Interviewer: The target is a four helix bundle protein from Bacteroidota: MKPNIISEKSVAFAINMIKVYQSIVKAHNEYILSKQFLRSSTAIGALVKEAEHAQSTPDFIHKMHIALKEANETEYWLLLLNKGGYLSDEEHTIYTQDASELIRILASIVKTTKLNLKDAKK

The starting binder is a nanobody: QVQLVESGGGLVQAGGSLTLSCVASGRTDSIANMGWFRQAPGKEREFVAAITLSDGSTNYADSVKGRFTISRDDAKNTVYLQMNSLKPEETAVYYCAARAFNFVGYGADFFDYWGQGTQVTVSS

Modelled complex:
Amino acid sequence: MKPNIISEKSVAFAINMIKVYQSIVKAHNEYILSKQFLRSSTAIGALVKEAEHAQSTPDFIHKMHIALKEANETEYWLLLLNKGGYLSDEEHTIYTQDASELIRILASIVKTTKLNLKDAKK
Amino acid sequence: QVQLVESGGGLVQAGGSLTLSCVASGRTDSIANMGWFRQAPGKEREFVAAITLSDGSTNYADSVKGRFTISRDDAKNTVYLQMNSLKPEETAVYYCAARAFNFVGYGADFFDYWGQGTQVTVSS
């Protein structure tokens, strides 16, 4: 099995975001925005895992696009949690940078996969 | 898959110095932060120092500030812990640790990869 950086990093991200969720709940009793945040942040890795069994290259691209959507949504929730006073400015900065890294990796995978598909159709 | 291997542990007199090394191998391009923890007998593993690989910024436990220095050699995928003015209570197994993302907090639970540890013994 080939090493897969997106698979490894999306799991590490999800584990960290679970801990962020738990901290928010414990400190603030906030369950509405933080649950949306938890859902989107953990969905990234779930979709990456689902893409490992894609039926076709277009299906793989579709699943990775959905993972990218979840990563963008996670940035939105991090902004709202910060503006709502549930995350510090430092926490917001660091976790948004982490989400942005996943976005860049996912976007690169989609771009490269589309290019390889086009090249294979010579 | 990241592998971490520590070296440089040993016996040193109180007030002395020791340098620990940690060599990372495998998927080292997936690591954002590396650091050191220690565990004395009968105690919990505690944070010592960490370095952020993208910008070289460092963080230290209060108990070691000014005496310990974490640094790195990018060419060798190696992180160093220079320990000066060592105290007997710093006798512990020292562990190298790494994580895929930065995080606000340096608890052991936030580190994804661990070495097997190297013993440091500080005699009085």
């Amino acid at each position: 099995m080939k090493p897969n950086i997106i698979s490894e990093k999306s799991v590490a991200f999800a584990i960290n975001m679970i801990k962020v969720y738990q901290s928010i709940v414990k400190a603030h009793n906030e369950y509405i925005l933080s649950k949306q945040f938890l859902r989107s942040s953990t969905a990234i890795g779930a979709l990456v895992k689902e893409a490992e069994h894609a039926q076709s290259t277009p299906d793989f691209i579709h699943k990775m696009h959905i993972a990218l959507k979840e990563a963008n949504e996670t940035e939105y929730w991090l902004l709202l949690l910060n503006k709502g006073g549930y995350l510090s400015d430092e926490e917001h900065t660091i976790y948004t940078q982490d989400a942005s890294e996943l976005i860049r990796i996912l976007a690169s995978i989609v771009k490269t996969t589309k290019l390889n598909l086009k090249d294979a159709k010579k | 898959q990241v592998q971490l291997v520590e070296s440089g542990g040993g016996l040193v007199q109180a007030g002395g110095s020791l340098t620990l090394s940690c060599v990372a191998s495998g998927r080292t391009d997936s690591i954002a932060n590396m650091g050191w923890f220690r565990q004395a007998p009968g105690k919990e593993r505690e944070f010592v120092a960490a370095i952020t690989l993208s910008d070289g910024s460092t963080n230290y436990a209060d108990s070691v500030k000014g005496r310990f220095t974490i640094s790195r050699d990018d060419a060798k995928n190696t992180v160093y812990l220079q320990m000066n003015s060592l105290k007997p209570e710093e006798t512990a197994v020292y562990y190298c640790a790494a994580r895929a993302f930065n995080f606000v907090g340096y608890g052991a639970d936030f580190f994804d990869y661990w070495g097997q540890g190297t013993q440091v013994t500080v005699s009085s």

Where do they meet?

Designer: Mainly along the target's helices, at Ile5 to Val20 and Glu90 to Leu102. The nanobody's third binding loop, CDR3, supplies most contacts, joined by Ser30 in CDR1 and Gln1 in the framework. Numbering is sequential along each chain and follows no antibody scheme. None of these binders has been made or tested; structures and outcomes alike are predictions.

Interviewer: What happens to binding if we change the binder's valine 104 to isoleucine?

Designer: It is predicted to get much weaker. Val104, in CDR3, rests against the target's Glu90, Glu91, Ile94 and Tyr95. Isoleucine adds just one carbon, yet this candidate has no reliable bound position, and the contacts don't explain why.

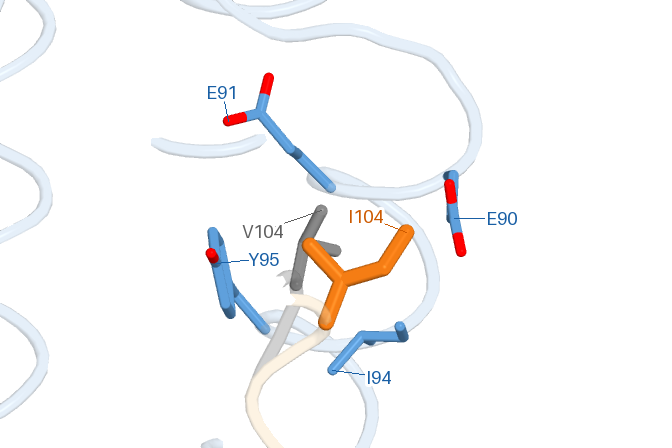
Valine 104 to isoleucine, overlaid on the earlier pose, with the old side chain gray, the new one orange, and target Glu90, Glu91, Ile94 and Tyr95 blue. Here and below, any dashes link polar atoms that lie close in one sampled model; the description keeps to bonds found in a majority of the models.

Interviewer: Would phenylalanine 101 to asparagine bind any differently from the current lead, our starting design?

Designer: Yes, far more weakly, by prediction. This CDR3 ring lies among the target's Lys9, Ala12, Phe13, Asp98, Glu101 and Leu102. With asparagine, no convincing complex emerges, probably because a small polar group cannot replace that broad hydrophobic contact.

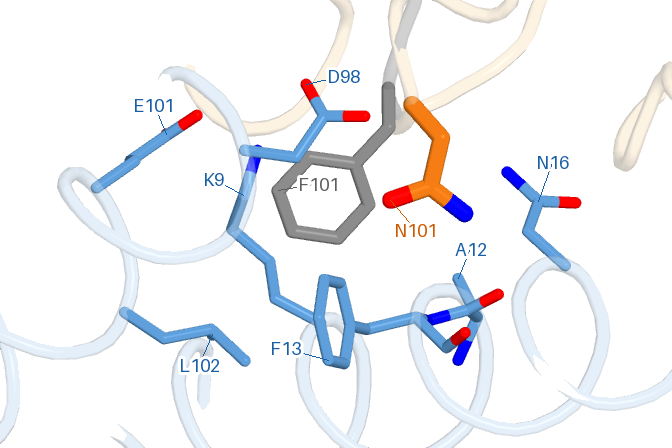
Phenylalanine 101 to asparagine, overlaid on the earlier pose near target Lys9, Ala12, Phe13 and Leu102.

Interviewer: Would serine 30 to asparagine, with aspartate 109 to glycine, make the binder better?

Designer: Probably not; it looks far worse. Ser30 touches target Ile5 and has a backbone hydrogen bond with Lys9, while Asp109 in CDR3 has one with target Lys19. The candidate's placement is uncertain. Glycine may loosen the loop, but either replacement could be responsible.

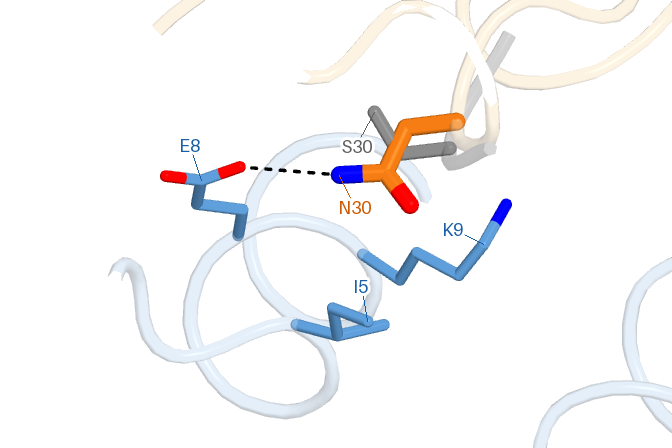
Serine 30 to asparagine beside target Ile5, Glu8 and Lys9.

Interviewer: True or false: asparagine 102 to serine, plus aspartate 109 to tyrosine, binds less tightly than the current lead.

Designer: True, predicted binding is much weaker. Asn102, in CDR3, only grazes the target's Asn16, Ile94 and Asp98, while replacing Asp109 removes a negative charge near target Lys19. That could matter, though there is no dependable structure to check.

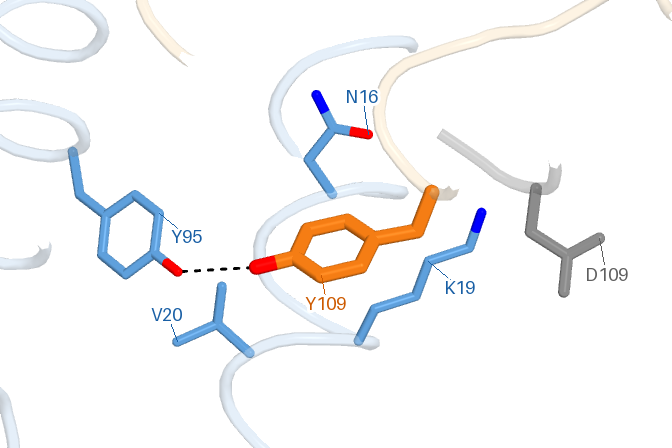
Aspartate 109 to tyrosine beside target Asn16, Lys19, Val20 and Tyr95.

Interviewer: Where does phenylalanine 101 to serine, with phenylalanine 110 to tryptophan, stand against the current lead?

Designer: Far behind in predicted binding. Serine removes the ring beside target Phe13, and tryptophan enlarges the CDR3 ring leaning on target Lys19. No clear binding arrangement results, and the two effects can't be separated.

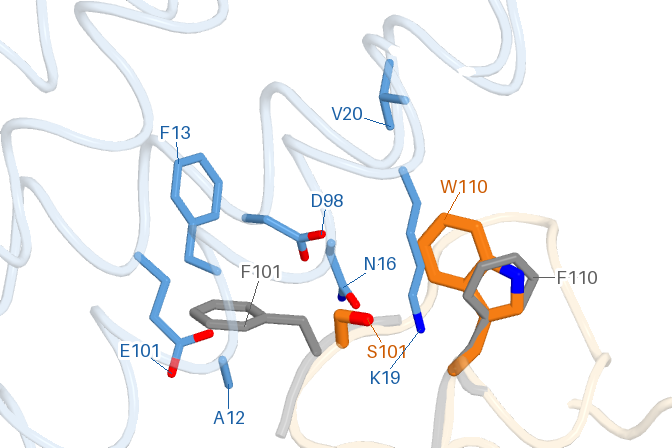
Phenylalanine 101 to serine and phenylalanine 110 to tryptophan, overlaid on the earlier pose near target Phe13, Asn16 and Lys19.

Interviewer: What happens with phenylalanine 101 to valine and phenylalanine 103 to tryptophan?

Designer: Computed binding drops sharply. Phe103, also in CDR3, sits against the target's Asn16, Val20 and Tyr95, and the candidate cannot be placed with confidence. Valine may be too short despite being hydrophobic, or tryptophan too bulky.

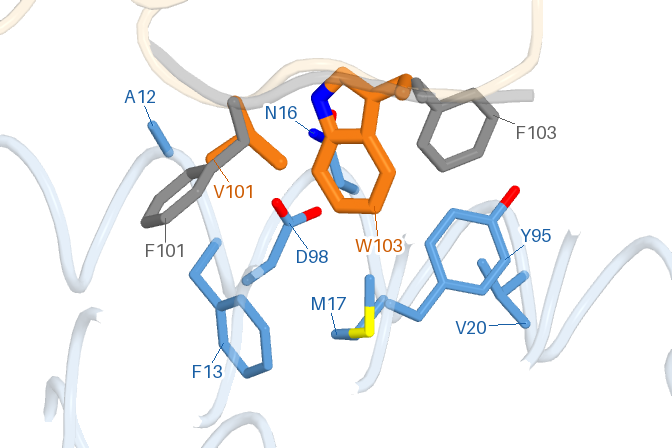
Phenylalanine 101 to valine and phenylalanine 103 to tryptophan, overlaid on the earlier pose near target Phe13, Asn16, Val20 and Tyr95.

Interviewer: Would alanine 100 to leucine change binding?

Designer: Yes, it is predicted to be far stronger, and this becomes the current lead. Ala100, in CDR3, offers only a backbone hydrogen bond with target Lys9. Leucine keeps it and adds packing against the target's Glu8, Lys9 and Ala12. The likely benefit is buried nonpolar surface, since even charged residues have hydrocarbon stems. The binder's Arg27 also gains contact with target Ile5.

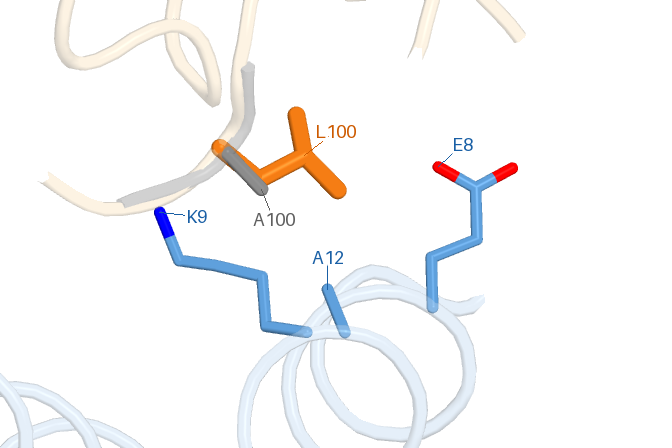
Alanine 100 to leucine beside target Glu8, Lys9 and Ala12.

Interviewer: Would leucine 100 to isoleucine, with asparagine 102 to leucine, improve on that?

Designer: Probably not; it looks much worse. Isoleucine branches closer to the backbone, which may spoil the fit against target Glu8, Lys9 and Ala12, while position 102 loses a polar group near target Asp98. The modelled complex is too uncertain to say more.

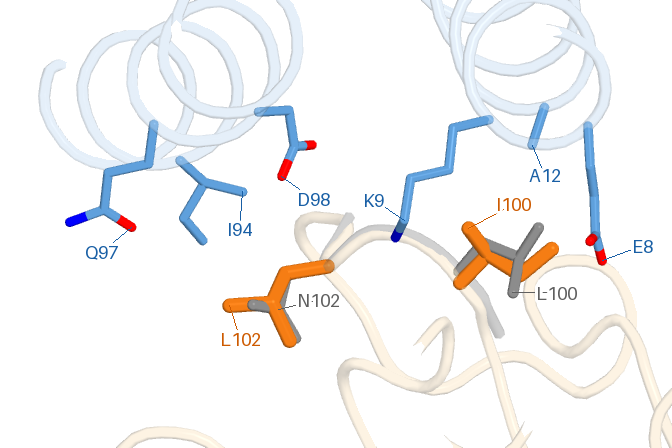
Leucine 100 to isoleucine and asparagine 102 to leucine beside target Glu8, Lys9, Ile94 and Asp98.

Interviewer: True or false: leucine 100 to asparagine, plus valine 104 to lysine, binds less tightly.

Designer: True, by a wide predicted margin. Both replace hydrophobic packing residues, and in the current lead Val104 also has a backbone hydrogen bond with target Tyr95. Lysine might seem suited to the target's Glu90 and Glu91, but this pair yields no trustworthy complex.

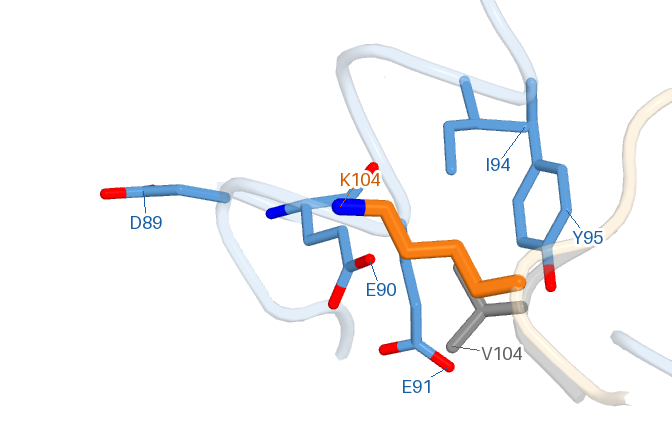
Valine 104 to lysine, overlaid on the earlier pose near target Glu90, Glu91, Ile94 and Tyr95.

Interviewer: Where does phenylalanine 101 to asparagine, with asparagine 102 to lysine, stand?

Designer: Far behind the current lead, as modelled, with no settled placement. Lysine could in principle pair with target Asp98, but it doesn't appear to compensate for the missing ring.

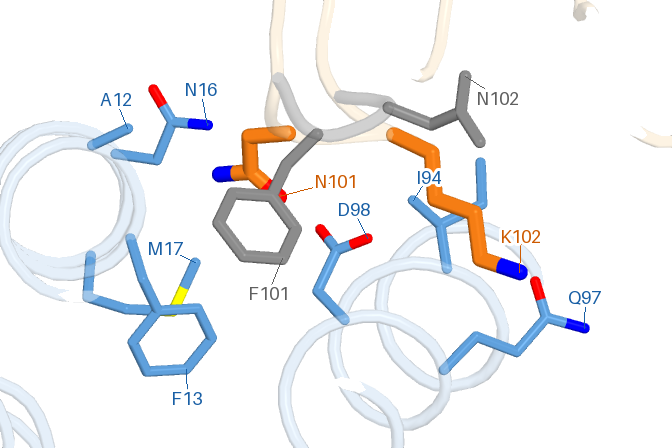
Phenylalanine 101 to asparagine and asparagine 102 to lysine, overlaid on the earlier pose near target Phe13, Asn16 and Asp98.

Interviewer: What happens with aspartate 29 to histidine and tyrosine 113 to tryptophan?

Designer: Expected binding gets much weaker. Asp29 in CDR1 merely brushes target Ile5, as Tyr113 in CDR3 does target Glu8. Such light contacts don't explain why the candidate lacks a credible bound structure.

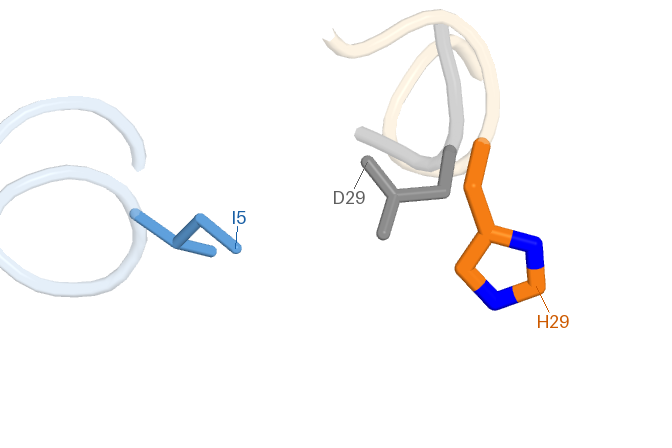
Aspartate 29 to histidine beside target Ile5.

Interviewer: Would leucine 100 to glycine, with tyrosine 113 to asparagine, bind any differently?

Designer: Yes, far more weakly in the prediction, with its position unresolved. Glycine removes the side chain covering target Glu8, Lys9 and Ala12 and adds flexibility. That is a plausible cost, though losing the tyrosine may contribute.

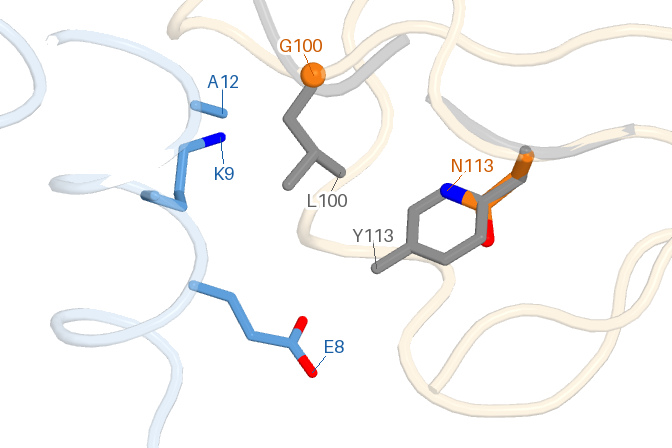
Leucine 100 to glycine and tyrosine 113 to asparagine, overlaid on the earlier pose near target Glu8, Lys9 and Ala12.

Interviewer: Would phenylalanine 103 to tyrosine make the binder better?

Designer: Probably not; it looks worse. Both rings meet the target's Asn16, Val20 and Tyr95, so the contacts offer no explanation. Perhaps the added hydroxyl sheds water without finding a partner.

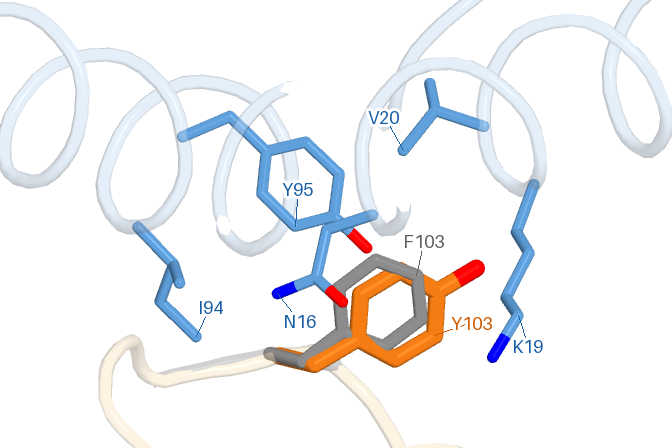
Phenylalanine 103 to tyrosine beside target Asn16, Val20 and Tyr95.

Interviewer: True or false: glycine 105 to arginine, plus phenylalanine 110 to leucine, binds less tightly.

Designer: False; it is predicted to bind more tightly, and both join the current lead. Position 105, in CDR3, has no consistent target contact before or after. Leu110 only skims target Asn16 and Lys19, whereas phenylalanine presses against that lysine. The binder's Asp109 gains a salt bridge with Lys19, perhaps given more room, while Val104 loses its backbone hydrogen bond with target Tyr95. Neither replacement can take sole credit.

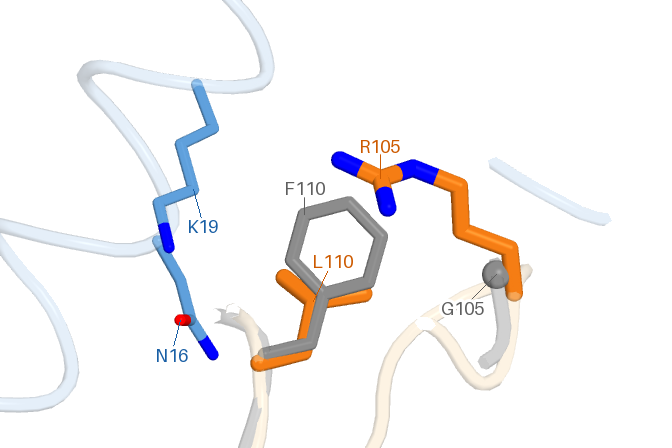
Glycine 105 to arginine and phenylalanine 110 to leucine, with target Asn16 and Lys19.

Interviewer: Where does valine 104 to isoleucine, with aspartate 112 to asparagine, stand?

Designer: Ahead in predicted binding, so both are kept. Ile104 retains contact with the target's Glu90, Glu91 and Tyr95 but no longer packs against Ile94. Position 112, in CDR3, loses its charge and still just grazes target Ala12. These contacts don't explain the gain. Since isoleucine alone fares badly in the starting design, its effect seems to depend on Asn112 or the earlier replacements.

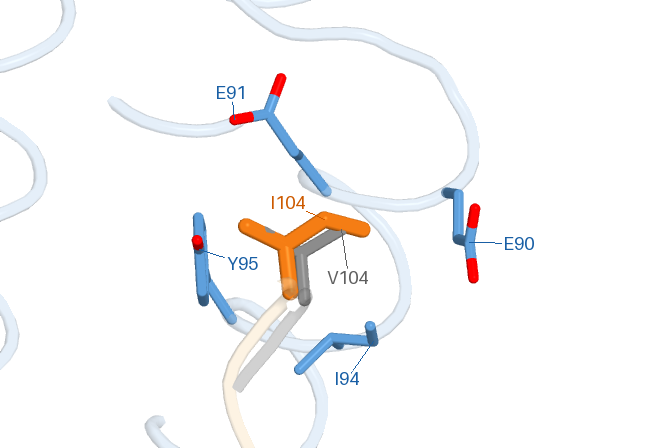
Valine 104 to isoleucine beside target Glu90, Glu91, Ile94 and Tyr95.

Interviewer: What happens with leucine 100 to isoleucine alone?

Designer: Predicted binding gets much weaker, so leucine stays. Isoleucine still meets target Lys9 and Ala12 but loses the Glu8 packing and the backbone hydrogen bond with Lys9. The binder's Asn102 also loses a backbone hydrogen bond with target Asp98. The two side chains are isomers, so shape probably makes the difference.

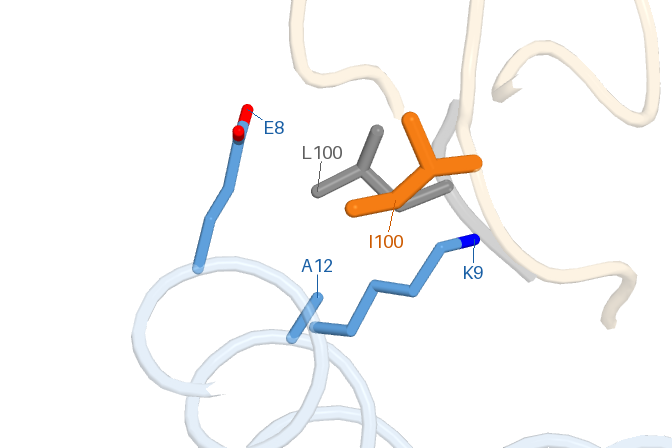
Leucine 100 to isoleucine beside target Glu8, Lys9 and Ala12.

Interviewer: Which design is best overall?

Designer: The one carrying Leu100, Ile104, Arg105, Leu110 and Asn112, predicted to be far better than the start, with a confidently modelled interface: QVQLVESGGGLVQAGGSLTLSCVASGRTDSIANMGWFRQAPGKEREFVAAITLSDGSTNYADSVKGRFTISRDDAKNTVYLQMNSLKPEETAVYYCAARLFNFIRYGADLFNYWGQGTQVTVSS

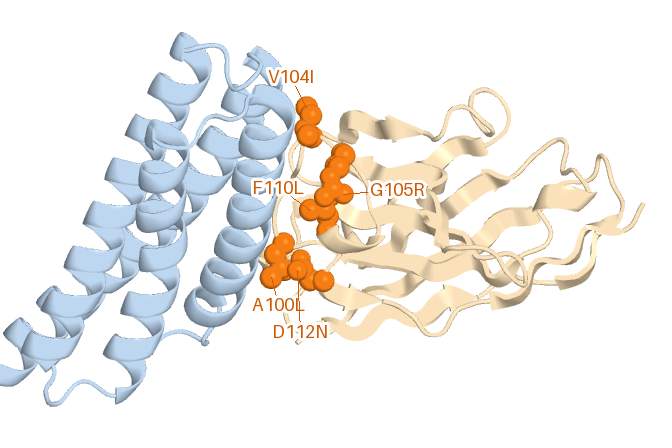
The whole final complex, with the target pale blue, the binder pale orange, and side chains that differ from the start as orange spheres.

Interviewer: What does this target want from a binder?

Designer: The predictions favor a hydrophobic CDR3 core: leucine at 100 against target Glu8, Lys9 and Ala12; phenylalanine at 101 against target Phe13 and its neighbors; and phenylalanine at 103 against target Asn16, Val20 and Tyr95. Position 104 takes valine or isoleucine, depending on the surrounding sequence.

Around that core, the favored design has Arg27 and Ser30 on target Ile5, Asp109 paired with target Lys19, and hydrogen bonds linking Ser30, Asn102 and Tyr113 to target Lys9, Asp98 and Glu8, respectively.

The predictions argue against isoleucine or a tiny side chain at 100, losing the ring at 101, and adding a hydroxyl at 103. They also suggest keeping Asn102 and Asp109, though that evidence comes only from paired replacements.